Student: The target is a glyoxalase-like domain-containing protein: MDLGVRAIDLAELRVWYDRLLAELEGTRFEVTWQPPVPNRPKQSACLGLDGPDRLGALMVWDSGEAQLQLADAAGGEVSDETLELTDERQLARSVARMKAWVVAGESTGSEESA

The starting minibinder has 64 residues: MNKKKERRKKLFKEYFELLKLILRDRGPDGIPPSFTVKVDDNDDDIISLIEKLKEYYEFYKKKQ

In silico complex, binder last:
């Protein structure tokens, strides 16, 4: 009864890559993309964001599993968070979390949490 | 100017790339539980993690 239903369309993650690449052009932030590879039972892609002080990577499988990696080289912290994404809104929120983390590393203080 | 931060950034990036390769090859069943690692001035915890992951990945590649 599995009729090929995917939880996440990886093309949507590619859209976020394109948007971030355009938004951050000319800044100190680098955006990276790892496309799906053939011959895998589950397809995955990875959207990365590299800032002056902080790093982020969001790896997503089309079955809905995801890994959100966040790092702060200035403060000395790295985290891995396992996520279950069920729709495009949850995917967008995860991208927003990664972006907010990395961008906040350039501004002083943790304004998001304060 | 901050050599410690730059070294740490390189280590974190190496960790990200290594885990990304492992997970891409293993699939989502290889995802570790959620965790946070705080690294002190010596960076020993992240260096140890990278070394363990490199050893695992070399062993995994030999089985391919």
């Amino acid at each position: 009864m599995d009729l090929g239903v995917r939880a996440i369309d990886l093309a949507e993650l590619r859209v976020w890559y394109d948007r971030l690449l355009a938004e951050l052009e000319g800044t100190r932030f680098e955006v990276t993309w790892q496309p799906p590879v053939p011959n895998r039972p589950k397809q995955s892609a990875c959207l990365g964001l590299d800032g002056p002080d902080r790093l982020g990577a969001l790896m997503v499988w089309d079955s809905g599993e995801a890994q959100l990696q966040l790092a702060d080289a200035a403060g000395g912290e790295v985290s891995d968070e396992t996520l279950e994404l069920t729709d495009e809104r949850q995917l967008a929120r995860s991208v927003a979390r990664m972006k907010a983390w990395v961008v906040a590393g350039e501004s002083t203080g943790s304004e998001e949490s304060a | 100017m901050n050599k410690k931060k730059e070294r740490r950034k390189k280590l974190f990036k190496e960790y990200f790339e290594l885990l990304k390769l492992i997970l891409r090859d293993r699939g989502p069943d290889g995802i570790p539980p959620s965790f946070t690692v705080k690294v002190d001035d010596n960076d020993d915890d992240i260096i140890s993690l990278i070394e363990k992951l490199k050893e695992y990945y070399e062993f995994y590649k030999k089985k391919q």

Where do they meet?

Tutor: The binder's first helix lies across the target's sheet, a loop covers target Trp61, and a strand pairs with target Gly76, Val78 and Asp80. All structures and binding outcomes here are predictions, with no measurements behind them. Each step is compared with the template, the best design so far, which only an improvement replaces.

Student: Binder Tyr15 touches target Val78 and hydrogen-bonds to Asp80; binder Asp25 salt-bridges target Arg40. Is Y15A/D25Q likely to gain or lose affinity?

Tutor: Likely to lose affinity. Ala15 makes no lasting contact and Gln25 only grazes Arg40. Either loss could be responsible.

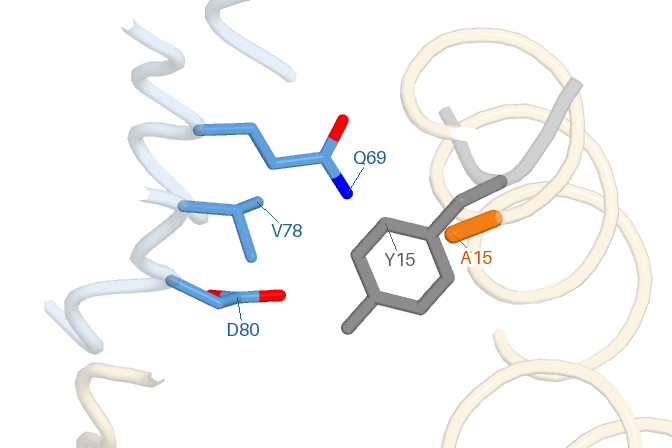
Y15A is shown with the old side chain gray, the new one orange, and target Gln69, Val78 and Asp80 blue. Here and below, any dashes link polar atoms that lie close in one sampled model; the text goes by what most predictions agree on, which may be fewer bonds.

Student: Binder Phe16 covers a patch including target Leu55, Gln69 and Ala71; binder Val37 pairs backbones with target Val78. Would F16W/V37S be a step backward?

Tutor: Yes, predicted binding worsens. Trp16 covers the same patch, but Ser37 loses the pairing, perhaps because serine favors strands less than valine does.

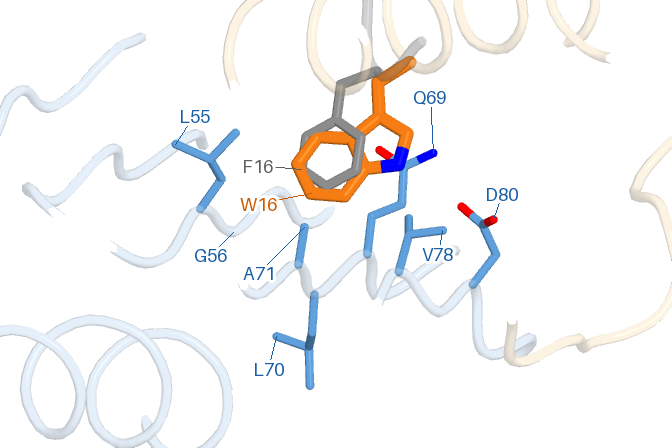
F16W is shown against target Leu55, Gln69, Ala71 and Val78.

Student: Binder Arg24 touches target Val37 and makes a backbone hydrogen bond to the like-charged Arg40. Does replacing it along with Phe16, in F16M/R24T, leave binding unchanged?

Tutor: No, predicted binding goes up, and both substitutions enter the template. Met16 covers less of the patch. Thr24 keeps both contacts and hydrogen-bonds to target Gln34. That bond and reduced repulsion may help, though neither substitution is isolated.

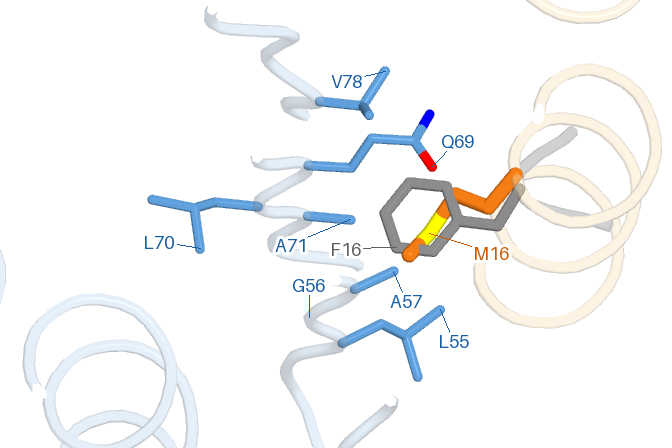
F16M is shown against target Leu55, Gly56, Ala57 and Gln69.

Student: Binder Lys9 hydrogen-bonds to the backbones of target Gly51 and Pro52 and touches Leu55 and Ala73; binder Gly27 skims target Trp61. Does K9H/G27L damage the interface?

Tutor: Yes, binding likely suffers badly. His9 keeps only Gly51 and Leu55, and Leu27 finds no partner. Lysine's reach or glycine's flexibility may be needed.

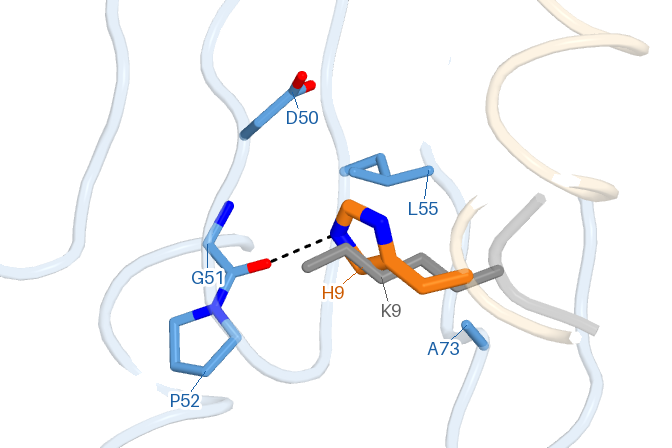
K9H is shown near target Gly51, Pro52, Leu55 and Ala73.

Student: K9Q/K13N/P28K changes Lys9 again, plus Lys13, which salt-bridges target Asp50, and Pro28, which rests on target Lys42, Trp61 and Glu65. Gain, loss, or wash?

Tutor: A large predicted loss. Gln9 releases target Pro52 and Leu55, Asn13 loses the salt bridge, and Lys28 trades Lys42 for a hydrogen bond to target Gln67. Removing both lysines plausibly loosens the helix's hold.

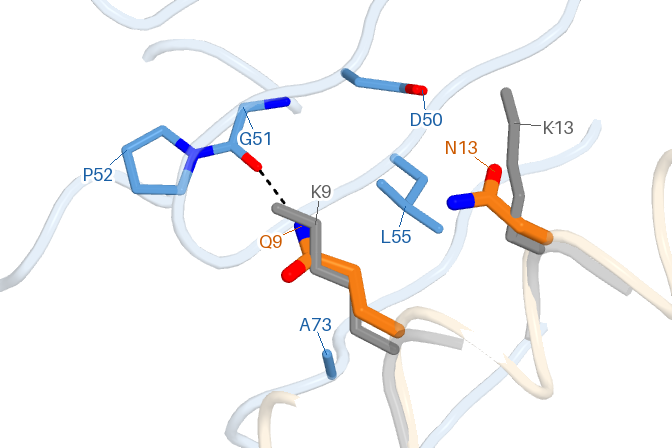
K9Q/K13N is shown near target Asp50, Gly51, Pro52 and Leu55.

Student: Binder Tyr15 meets target Val78 and Asp80, while binder Ile46 brushes Val78. Should Y15R/I46V gain or lose affinity?

Tutor: It likely loses affinity. Arg15 keeps Val78 and salt-bridges Asp80, but that may not replace the aromatic ring's packing. Val46 remains marginal to the interface.

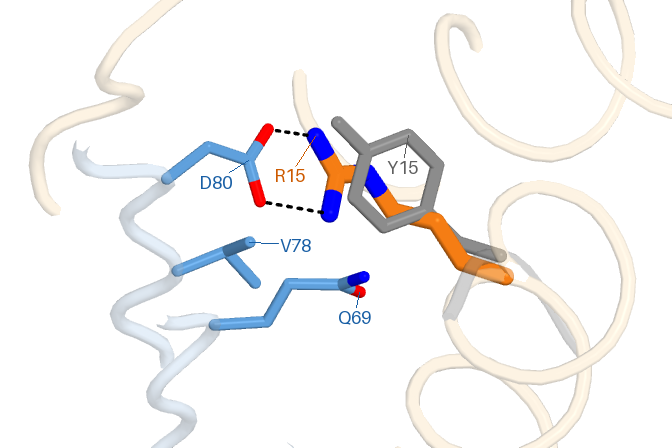
Y15R is shown beside target Gln69, Val78 and Asp80.

Student: Binder Lys5 salt-bridges target Asp53 and touches Ala73 and Ala74; binder Leu19 hardly reaches target Gln67, Gln69 and Asp80. Would K5E/L19T be a step backward?

Tutor: No, a predicted step forward, and both join the template. Thr19 settles against Gln69, while Glu5 keeps Ala74 but sits near the negative Asp53. These contacts don't readily explain the gain.

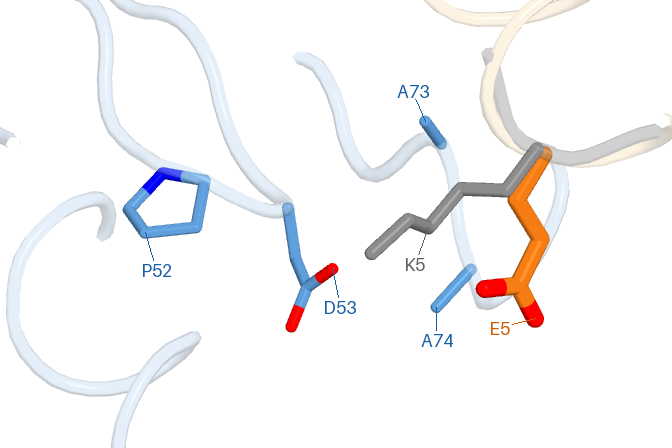
K5E is shown near target Asp53, Ala73 and Ala74.

Student: Binder Lys20 touches target Gln34, Cys46 and Met59, binder Ile31 touches target Trp61 and Thr82, and binder Val37 now holds target Val78 by backbone alone. Does K20Q/I31L/V37L leave binding unchanged?

Tutor: No, modelled binding rises, and the template takes all three. Gln20 hydrogen-bonds to target Gln34 and Gln69, Leu31 adds target Glu65 and Gln67, and Leu37 restores packing against Val78. Each could contribute to a closer fit.

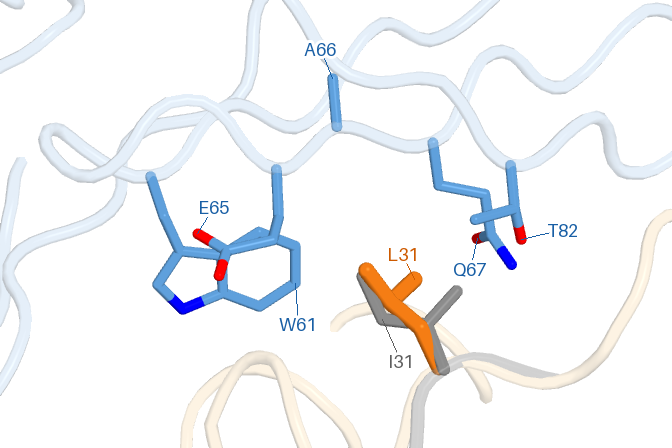
I31L is shown against target Trp61, Glu65, Gln67 and Thr82.

Student: Binder Asn2 and Tyr60 have no stable target contacts. Does N2S/Y60W damage the interface?

Tutor: No, binding likely holds, presumably because neither replacement engages the target. The template stays as it is.

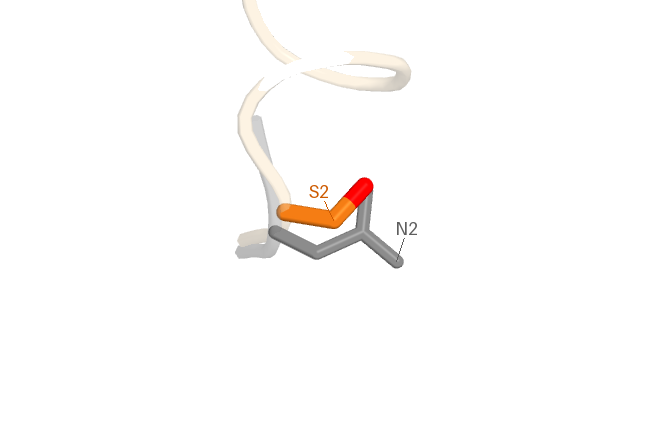
N2S is shown with no target residue close enough to draw.

Student: Binder Phe12 nestles among target Ala71 to Ala73 and Gly76 to Val78; binder Leu31 covers the patch around target Trp61. Quick check on F12A/L31P: gain, loss, or wash?

Tutor: A large computed loss. Ala12 only grazes the target, Pro31 disengages, and binder Pro32 loses its backbone bond to target Thr82. Two hydrophobic anchors seem to go at once.

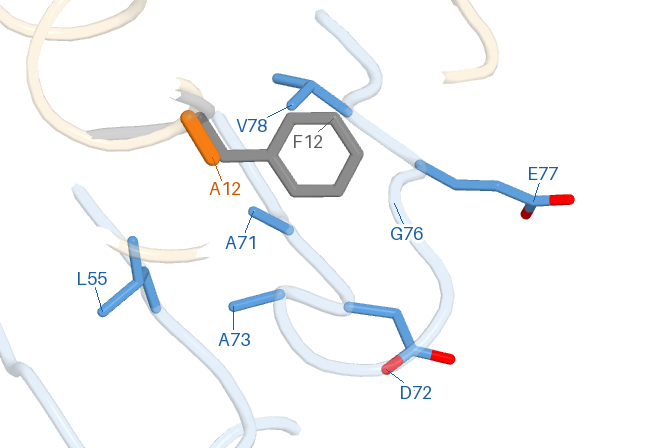
F12A is shown against target Ala71, Ala73, Gly76 and Val78.

Student: Binder Lys3 has no target partner, while Gln20 bridges target Gln34 and Gln69. Is K3E/Q20N likely to gain or lose affinity?

Tutor: Likely to lose it. Glu3 stays uninvolved. Asn20 touches target Cys46 and Met59 but makes neither hydrogen bond, possibly because it is shorter.

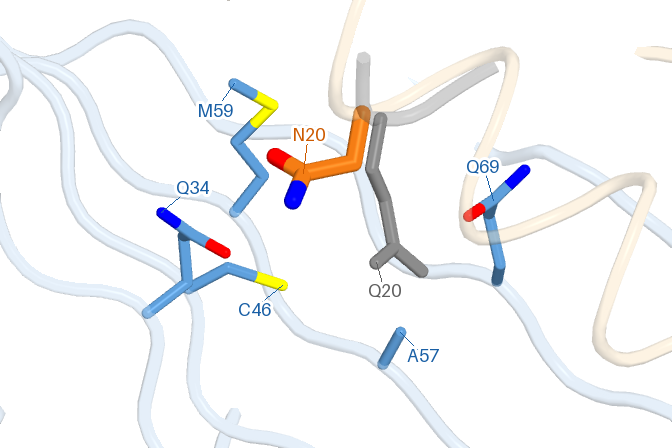
Q20N is shown near target Gln34, Cys46, Met59 and Gln69.

Student: Binder Lys4, Gly30 and Glu51 all lack lasting target contacts. Would K4I/G30A/E51K be a step backward?

Tutor: Yes, predicted binding worsens sharply. The replacements make no contacts either, but binder Leu31 loses target Trp61, Glu65 and Gln67. Replacing the adjacent glycine may reshape the loop, though the other substitutions could matter.

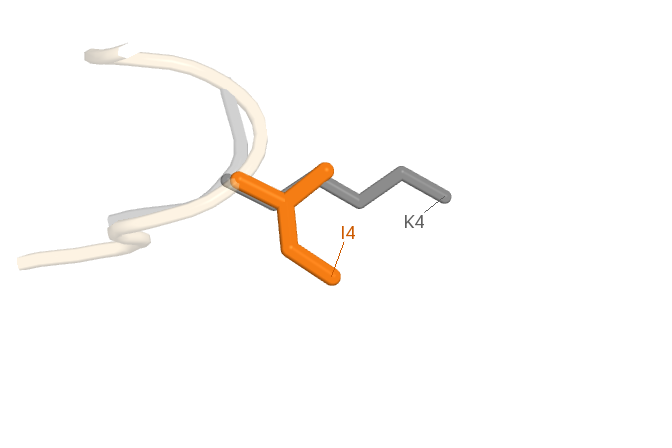
K4I is shown with no target residue within drawing range.

Student: Q20N/D40G changes the glutamine bonded to target Gln34 and Gln69, and a loop aspartate outside the interface. Is binding unchanged?

Tutor: No, expected binding goes down. Asn20 keeps only target Cys46, Gly40 adds no contact, and binder Leu31 loses target Glu65 and Gln67. The missing hydrogen bonds again offer a plausible reason.

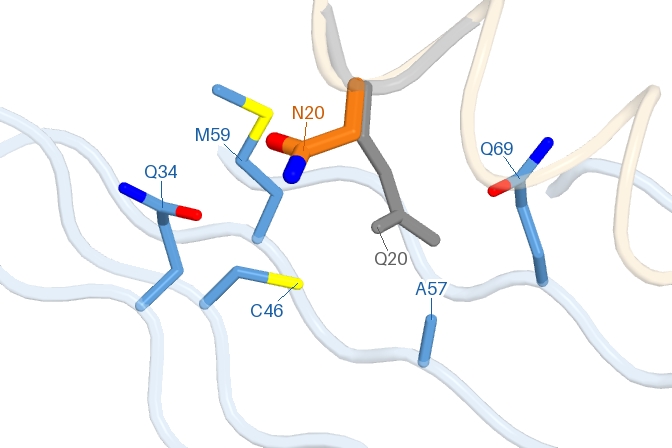
Q20N is shown among target Gln34, Cys46, Ala57 and Gln69.

Student: Binder Glu5 touches target Ala74 near Asp53; binder Thr24 contacts target Val37 and Arg40. Does E5K/T24I damage the interface?

Tutor: Yes, binding likely suffers. Lys5 regains its salt bridge and Ile24 adds target Gln34 and Met59, but binder Gln20 loses its Gln34 bond and Leu31 sheds contacts. Isoleucine may crowd that polar pairing.

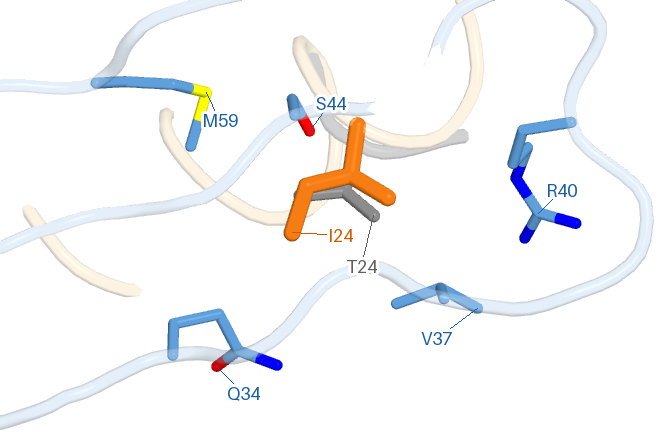
T24I is shown near target Gln34, Val37, Arg40 and Met59.

Student: Binder Phe12 sits between target Ala73 and Val78, and binder Pro28 meets target Lys42, Trp61 and Glu65. Is F12S/P28L a gain, loss, or wash?

Tutor: A heavy predicted loss. Ser12 scarcely reaches the target, binder Arg8 releases Ala73, and Leu28 trades Lys42 for target Gln67. Both steps removing Phe12 fare badly, suggesting its ring matters, though neither isolates it.

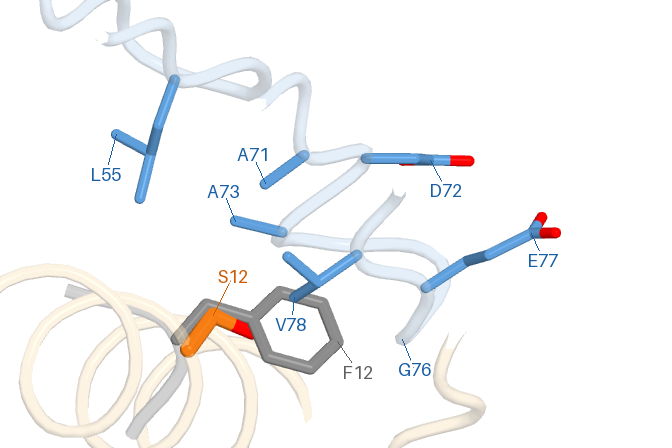
F12S is shown against target Leu55, Ala71, Ala73 and Val78.

Student: Binder Gln20 bonds to target Gln34 and Gln69, while binder Arg26 has no steady partner. Should Q20N/R26M gain or lose affinity?

Tutor: Likely neither; affinity probably holds, and the template stays. Met26 makes no contact, but here Asn20 and Thr24 both bond to target Gln34, and binder Pro33 pairs with target Thr82. These bonds may offset the shorter side chain.

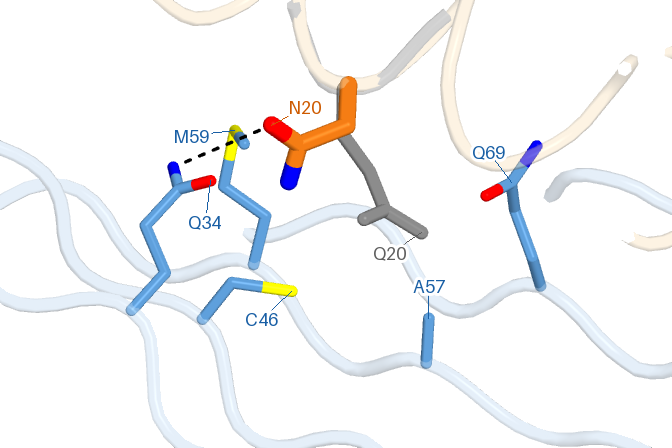
Q20N is shown beside target Gln34, Met59 and Gln69.

Student: Which design is best overall?

Tutor: The template carrying K5E/F16M/L19T/K20Q/R24T/I31L/V37L, predicted to bind far better than the start, with a confidently modelled interface: MNKKEERRKKLFKEYMELTQLILTDRGPDGLPPSFTLKVDDNDDDIISLIEKLKEYYEFYKKKQ

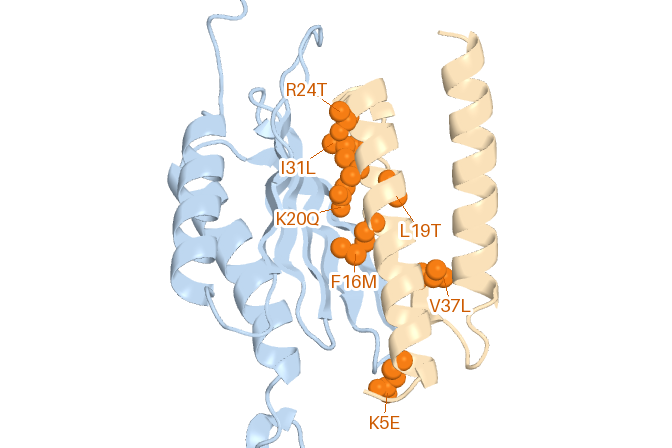
The final complex is shown with the target pale blue, the binder pale orange, and side chains differing from the start as orange spheres.

Student: What does this target want from a binder?

Tutor: Along the binder's helix, the predictions favor aromatic Phe12 and Tyr15 around target Val78, and long, positive Lys9 and Lys13 near target Asp50 to Pro52. Flexible Met16 suits the patch at target Leu55. Neutral, polar Gln20 and Thr24 suit the area around target Gln34, while acidic Asp25 complements target Arg40.

Beyond the helix, they favor Pro28 and Leu31 over target Trp61, and a hydrophobic residue at binder position 37 in the strand that pairs with the target's sheet.

Because the substitutions come in groups, individual roles remain inferences. Still, the predictions argue against shrinking Phe12 or Tyr15, replacing loop Gly27 or Gly30, losing the hydrogen bonding to target Gln34, or counting on an added salt bridge to improve binding.